# Designing a minibinder for ribosomal protein uS8

Our target is the bacterial small ribosomal subunit protein uS8.

Target sequence: MMVKDPISNFIVKLLNAGKAGKPTVLMSYSKHVAAIAEVLQKEGFLASVERKGKKPAKHLEVVIAFNEQKQSKINGVDRISKPSRRVYEQSKHLHPVMNGLGRLILSTPRGIMTDRTARKERVGGELLFKIW

Starting binder sequence: SEAERRRRDAEEARRVRERLVELGERGYDGLSPEERAEMERLQQDPALLANMRYNAEENRDRPPEERAEAREEARERARQ

Predicted complex (target, then binder):
Amino acid sequence: MMVKDPISNFIVKLLNAGKAGKPTVLMSYSKHVAAIAEVLQKEGFLASVERKGKKPAKHLEVVIAFNEQKQSKINGVDRISKPSRRVYEQSKHLHPVMNGLGRLILSTPRGIMTDRTARKERVGGELLFKIW
Amino acid sequence: SEAERRRRDAEEARRVRERLVELGERGYDGLSPEERAEMERLQQDPALLANMRYNAEENRDRPPEERAEAREEARERARQ
Repeated sequence: MMVKDPISNFIVKLLNAGKAGKPTVLMSYSKHVAAIAEVLQKEGFLASVERKGKKPAKHLEVVIAFNEQKQSKINGVDRISKPSRRVYEQSKHLHPVMNGLGRLILSTPRGIMTDRTARKERVGGELLFKIW
Repeated sequence: SEAERRRRDAEEARRVRERLVELGERGYDGLSPEERAEMERLQQDPALLANMRYNAEENRDRPPEERAEAREEARERARQ
């Protein structure tokens, strides 16, 4: 069955795995989702991101970051731009998520990046989701 | 002590996170006005914010490029 919103599927899987105390999430490989995962790893929400397997059965292995209190470092997500209704914004109108404790993830002409990076590089783009 | 405060903050943050996950499964647009107010209030919960600050400090103290070590550490933390 084709996934209608692979980004929503990805971020919901991360939330549910974190709640269940299961650090590893496997999913079908996608360049788009892999790029998002790399940004989440850089920002501290994921511990690792690895491409595994060989064509045609490539998949993405993602490990959620957990703190010393054995809790997921992902507390919530909110999907913004959806296939049925895309949402775009200029870099100057981006605001910090939860005073900088969270992130807004964007798709821009210069790649997937956070709200902080997008403001620094002065690029706007599609608002994919918030994560905290 | 600080260790006791951190444990208490993390435990309360767990409850807040569980509720935020329930609300987030439908997304902000799918929530009632009361649920939206609850979500916004929970995002300001002092224990949640404290726990998130502890996590941010850990991230700064840990090199993110150590994939194998970070992966194993995350799995160990989740098991325990």

Every structure here is computed, and every effect on binding comes from calculation rather than experiment.

## 1. Q43I + E58W

We begin with Q43I + E58W, and the modelled interaction gets much weaker. In the starting design, Q43 on binder helix 2 rests against the target's M98 and W132. E58, on helix 3, forms a salt bridge with target K73 and a hydrogen bond to the backbone of target E68, despite that residue's matching charge.

Tryptophan cannot form the salt bridge, and isoleucine removes a polar amide. The variant has no reliable placement on the target, so we cannot say what the new side chains do. The starting design remains our baseline, the best so far.

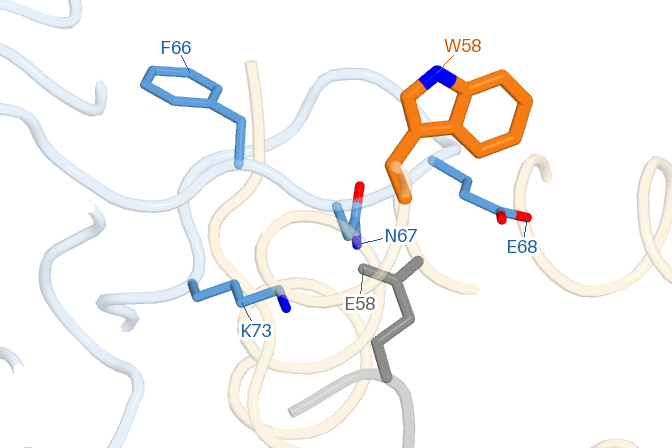
E58W is laid onto the earlier pose near target N67, E68 and K73, with the old side chain gray, the new one orange and target residues blue. Here and below, any dashes link polar atoms that lie close in one sampled model; the text follows the consensus of the predictions, so the two can differ.

## 2. L49Y + R75L

With L49Y + R75L, the modelled interaction is essentially unchanged. L49 on binder helix 3 only grazes target M98 and L101, whereas the larger tyrosine lies against both and reaches N99.

On helix 4, leucine keeps R75's contact with target P23 and adds V63, but gives up a hydrogen bond to T24 and a salt bridge to E61. Binder R71 also loses its salt bridge to target E50. Added packing and lost polar contacts may roughly cancel, and we keep the baseline.

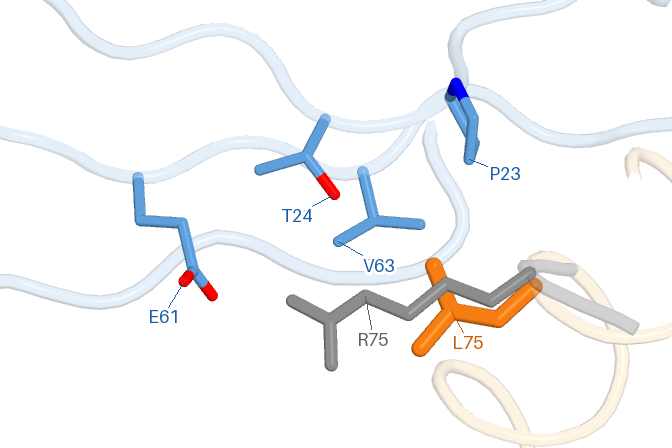
R75L is shown with target P23, T24, E61 and V63.

## 3. L49E + E58W

L49E + E58W is expected to hurt badly. Binder position 49 now carries a charge near the hydrophobic target residues M98 and L101, while position 58 again loses the acid that pairs with target K73. Either change could be costly, but the variant finds no convincing pose in which to tell them apart. We take neither forward.

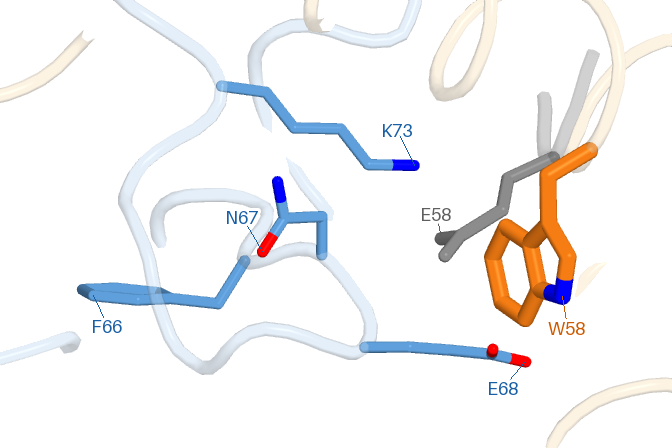
E58W is overlaid on the earlier pose beside target F66, N67, E68 and K73.

## 4. M52D + A78E

Next comes M52D + A78E, which greatly weakens the modelled interaction. M52 on binder helix 3 nestles against target M98, L101 and W132, and A78 on helix 4 sits against target P23 and F66.

Both surfaces are nonpolar. An acid pressed into either would have to shed water with no obvious positive partner in return, a plausible reason why no dependable complex emerges. The baseline stands.

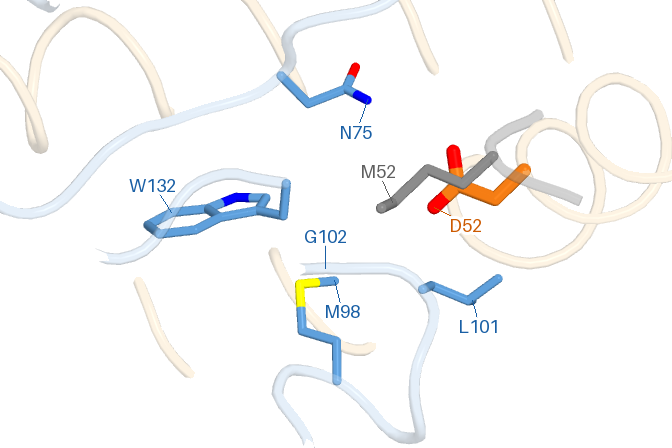
M52D is placed on the earlier pose among target M98, L101 and W132.

## 5. Q43K

Now take Q43K alone: it is expected to hurt a great deal. The binder's neutral glutamine, lying against target M98 and W132, becomes a longer, positively charged side chain, and the predicted placement becomes uncertain. We can assign the loss in this baseline to a single substitution, although the contacts do not explain it. We keep glutamine.

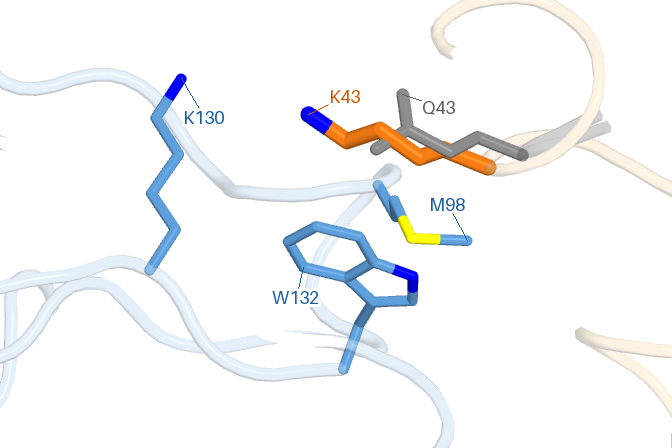
Q43K is superimposed on the earlier pose near target M98, K130 and W132.

## 6. L20I + Q43Y

For L20I + Q43Y, the modelled interaction is far weaker. L20 on binder helix 1 makes only glancing contact with target N75 and W132, and isoleucine moves its branch closer to the backbone. At binder position 43, tyrosine brings a rigid ring toward target M98 and W132.

An aromatic ring can suit such neighbors, but it also needs room. Without a trustworthy pose, poor fit is only a guess, and we set the pair aside.

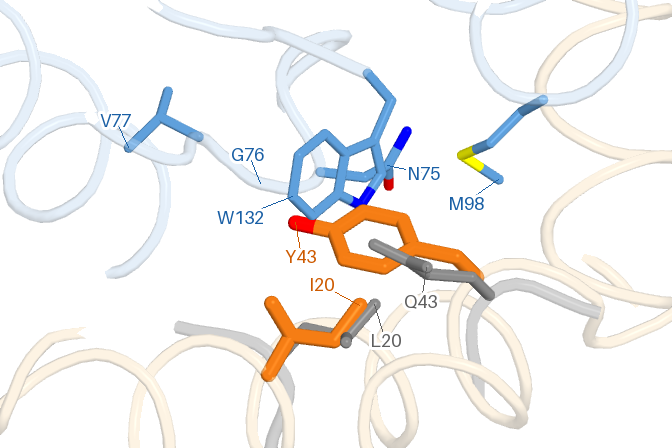
Q43Y and L20I are laid onto the earlier pose near target N75, M98 and W132.

## 7. A47G + A70G

A47G + A70G weakens the modelled interaction sharply. The binder's A47, on helix 3, has no consistent target contact, while its A70, on helix 4, touches the target's A47.

Each substitution removes just a methyl group, yet the binder no longer settles into a clear position. Glycine tends to destabilize helices, so the cost may lie in the binder's own structure as well as in lost contact. Both alanines stay.

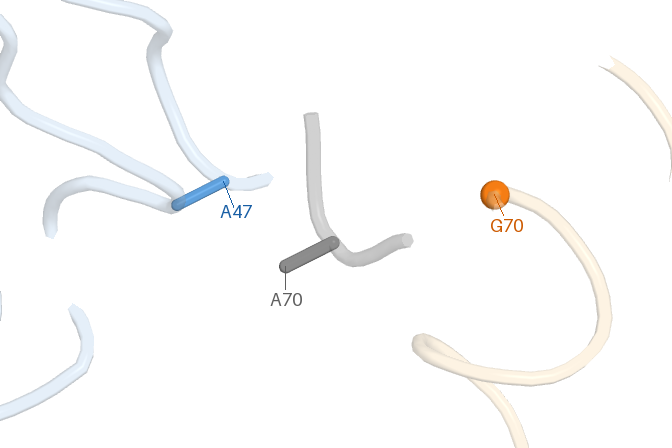
A70G is overlaid on the earlier pose opposite target A47.

## 8. R14F + R53K

We expect R14F + R53K to hurt severely. R14 on binder helix 1 leans against target Q71, and R53 on helix 3 against target L101. Phenylalanine trades a flexible, charged chain for a nonpolar ring, while lysine keeps the charge but shortens the reach.

Neither arginine has a salt bridge with the target to lose, and the variant's pose is too uncertain to reveal a cause. The baseline is unchanged.

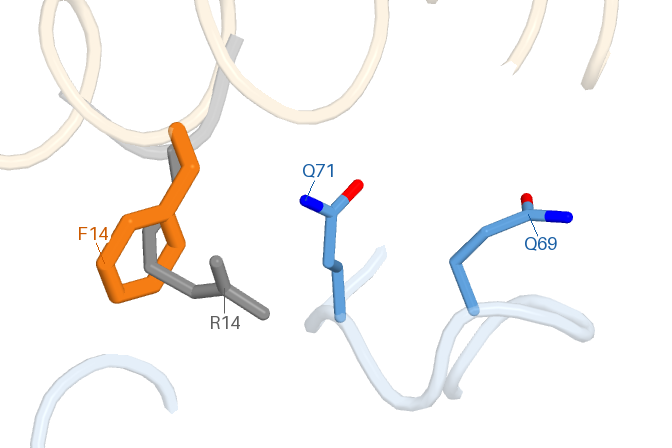
R14F appears beside target Q69 and Q71.

## 9. G24F + E25M

With G24F + E25M, the modelled interaction gets much stronger. These neighbors on binder helix 1 offer little in the baseline: G24 has no lasting contact, and E25 just brushes target N16. Now F24 reaches target I11, L15 and V77, while M25 lies against V12 and L15.

The likely reason is that nonpolar side chains now cover a hydrophobic patch. Replacing glycine may also steady the helix. Nearby, binder R17 gains a hydrogen bond to target Q71 as binder N51 loses one. We cannot divide the credit between the substitutions, and both enter the new baseline.

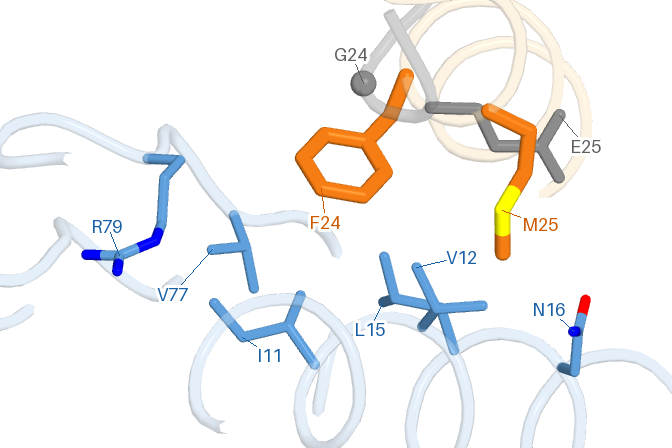
G24F and E25M are shown with target I11, V12, L15, N16 and V77.

## 10. Y54R + A78E

Y54R + A78E is expected to do substantial harm. In our new baseline, Y54 on binder helix 3 forms a hydrogen bond with target E68. Arginine could in principle pair with that acid, but there is no credible pose to show it doing so.

Meanwhile, binder A78 again becomes a larger, charged residue against target P23 and F66. That makes A78E a suspect, though we have not seen it alone. We retain the baseline.

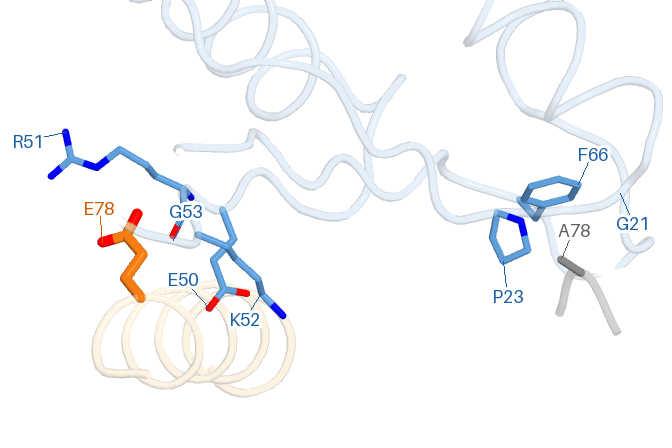
A78E is set onto the earlier pose near target G21, P23 and F66.

## 11. R14Y + F24W

The modelled interaction becomes far weaker with R14Y + F24W. Tyrosine replaces the binder arginine next to target Q71, and tryptophan enlarges the ring that meets target I11, L15 and V77.

Perhaps the patch cannot accommodate the larger ring, or perhaps position 14 tolerates aromatics poorly. The binder's placement is unresolved, so both explanations remain open, and neither substitution is kept.

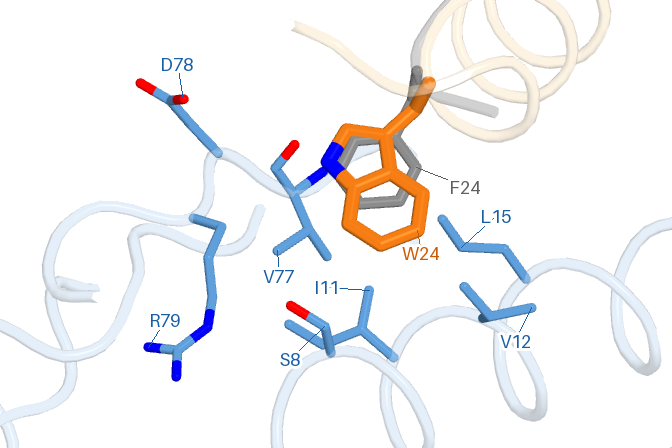
F24W is shown with target I11, V12, L15 and V77.

## 12. M25Q + R71V

M25Q + R71V is expected to hurt. Glutamine at binder position 25 makes a hydrogen bond to target N16 but gives up methionine's packing against V12 and L15. Binder F24 loses touch with target I11 as well.

On binder helix 4, valine preserves R71's contact with target V63 but loses both the contact with S48 and the salt bridge to E50. The new polar contact apparently does not repay these losses, so we stay with the baseline.

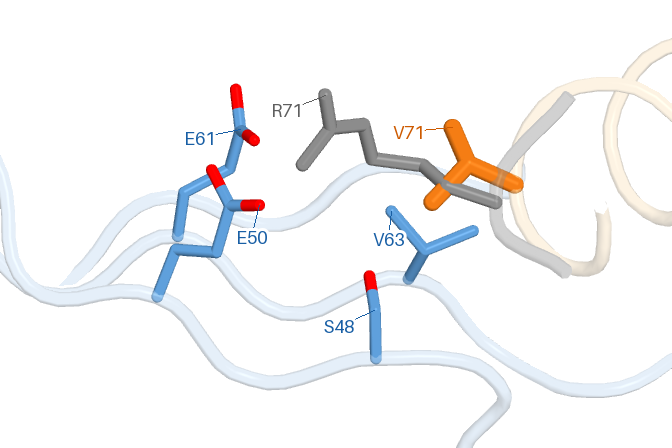
R71V is drawn with target S48, E50, E61 and V63.

## 13. Q43K

We return to Q43K, and the modelled interaction gets stronger. The binder's glutamine touches target W132. Lysine keeps that contact and adds a salt bridge to target D78, a natural arrangement for a hydrocarbon chain with a charged tip.

Notice that the same substitution is expected to hurt badly in variant 5. The only difference is G24F + E25M, which may anchor the binder well enough for lysine to use D78. Q43K joins the baseline.

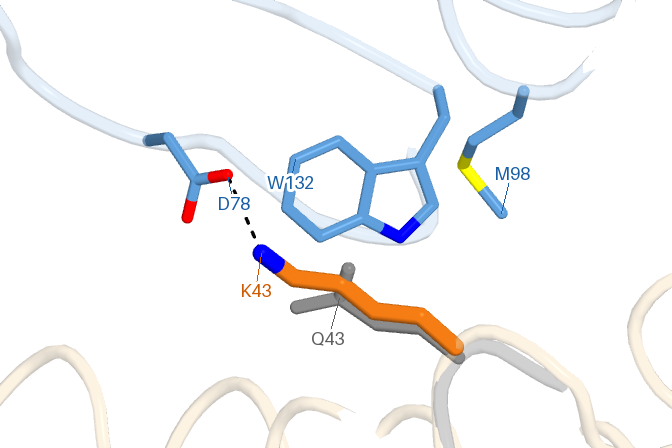
Q43K is shown with target D78, M98 and W132.

## 14. N59M + R71E

N59M + R71E makes the modelled interaction much weaker. On binder helix 3, methionine gives up N59's hydrogen bond to target K73 and touches G44 instead. Binder R71, which in this baseline only skims target Q41 and K42, becomes a glutamate that forms a hydrogen bond with Q41.

The pose shifts, and binder N51 and E58 lose their contacts with target N67, although binder N55 gains one. Disturbing this polar network may account for the loss. We carry neither change forward.

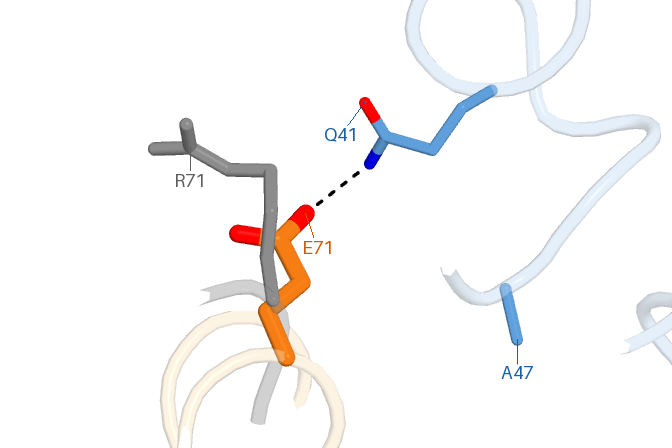
R71E is shown near target Q41 and A47, with the old binder laid onto the new pose.

## 15. F24Y + E58W

The pair F24Y + E58W is expected to hurt. Tyrosine preserves binder F24's contacts with target I11, L15 and V77 and extends to R79. Tryptophan lies against target E68, losing binder E58's hydrogen bond to that backbone and its salt bridge to K73.

The binder moves, too. Its R36 pairs with target D78 in place of K43, and its N51 loses a hydrogen bond to target N67. With the hydrophobic patch still covered, E58W looks the likelier cause, but it is not isolated. The baseline holds.

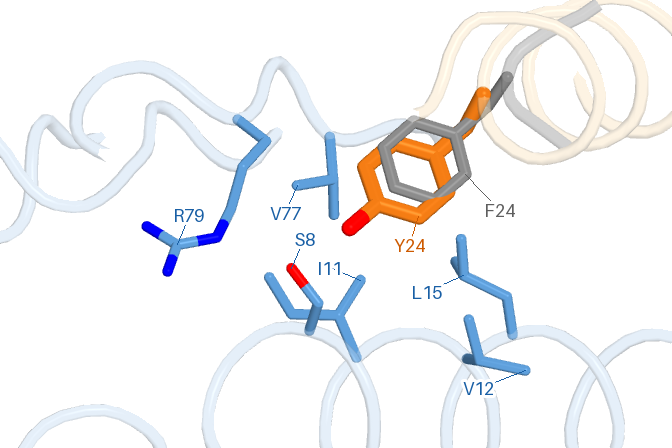
F24Y appears with target I11, L15, V77 and R79.

## 16. R17L + E58N

With R17L + E58N, the modelled interaction weakens dramatically. R17 on binder helix 1 forms a hydrogen bond with target Q71 and rests against N75, and leucine cannot supply that bond. Asparagine at binder position 58 remains polar, but is shorter and lacks the charge for target K73.

No well-defined pose results, perhaps because two helices lose polar anchors at once. We keep R17 and E58.

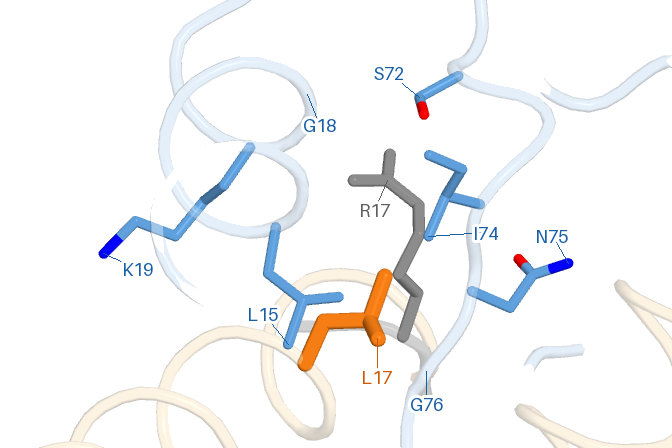
R17L is shown near target S72, I74 and N75.

## 17. R14M + F24H

R14M + F24H is expected to hurt considerably, the drop being a large one. Methionine removes the charge from the binder side chain beside target Q71. Histidine offers target I11, L15 and V77 a smaller, more polar ring than phenylalanine, probably a poorer match.

The predicted placement is again unreliable, and we cannot separate the two effects. We leave the baseline as it is.

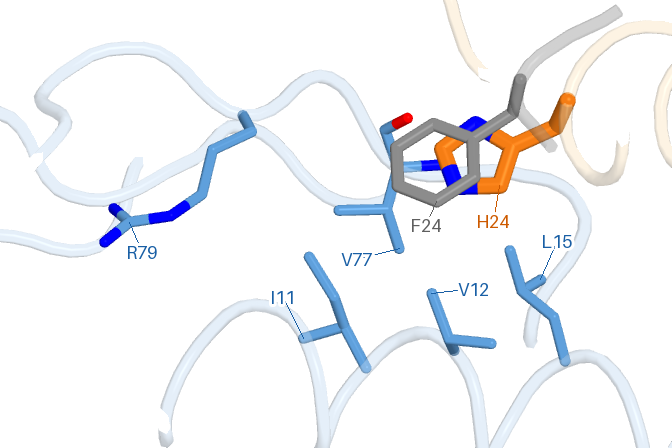
F24H is drawn with target I11, V12, L15 and V77.

## 18. M39Y + R75E

M39Y + R75E is expected to help. M39 on binder helix 2 hardly reaches target D78, whereas tyrosine forms hydrogen bonds with D78 and the backbone of V77. Binder R75 has no persistent contact in this baseline, but glutamate sits against target P23 and makes a hydrogen bond to T24.

Binder P64 and A70 also gain contacts with target G44 and A47, respectively, though binder R67 comes near the like-charged target K73. Both new side chains find partners, so either may contribute. We keep the pair.

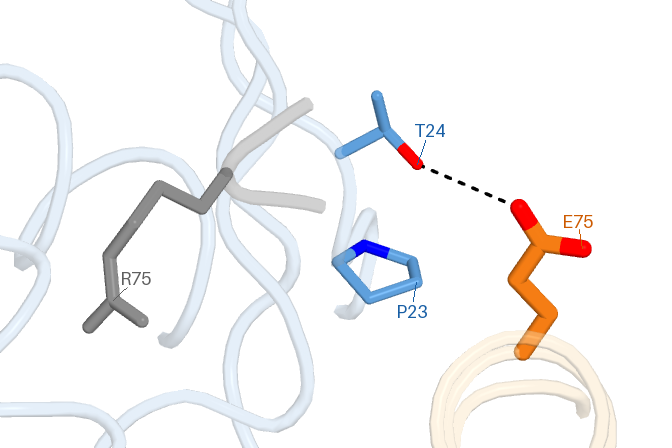
R75E is shown beside target P23 and T24, with the old binder laid onto the new pose.

## What uS8 wants from a binder

Our best design carries G24F + E25M + M39Y + Q43K + R75E. Its modelled interaction is much stronger than the starting design's, and its interface is predicted with confidence.

Final binder sequence: SEAERRRRDAEEARRVRERLVELFMRGYDGLSPEERAEYERLKQDPALLANMRYNAEENRDRPPEERAEAREEAEERARQ

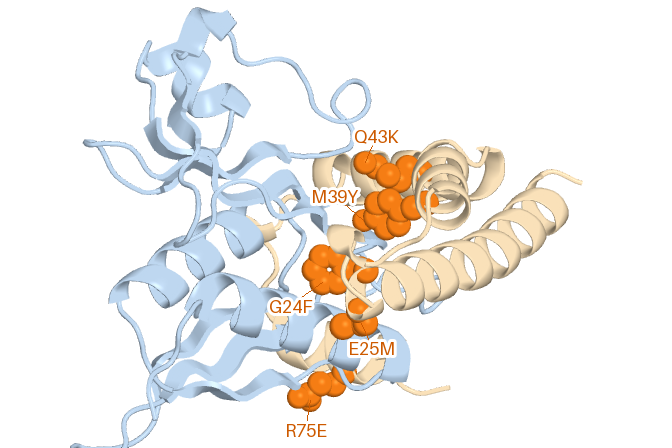
The final complex shows the target in pale blue, the binder in pale orange and the side chains that differ from the start as orange spheres.

The predictions favor nonpolar side chains on the target's hydrophobic surfaces. Binder F24 and M25 cover target I11, V12, L15 and V77, the pairing behind the largest predicted gain. Binder M52 meets target M98, L101 and W132, and the small A78 fits against target P23 and F66.

Elsewhere, they favor polar groups with specific partners. Binder Y39 and K43 engage target D78, with lysine expected to help only once F24 and M25 are present. Binder E58 and N59 hold target K73, R17 bonds to target Q71, and E75 bonds to target T24. In the final model, binder R71 pairs with target E50 and E61.

The predictions disfavor variants that put acids at binder positions 52 and 78 or glycines in helices 3 and 4, and those that replace R14, E58 or F24. These warnings all come from paired substitutions, so they do not establish the cost of any one change.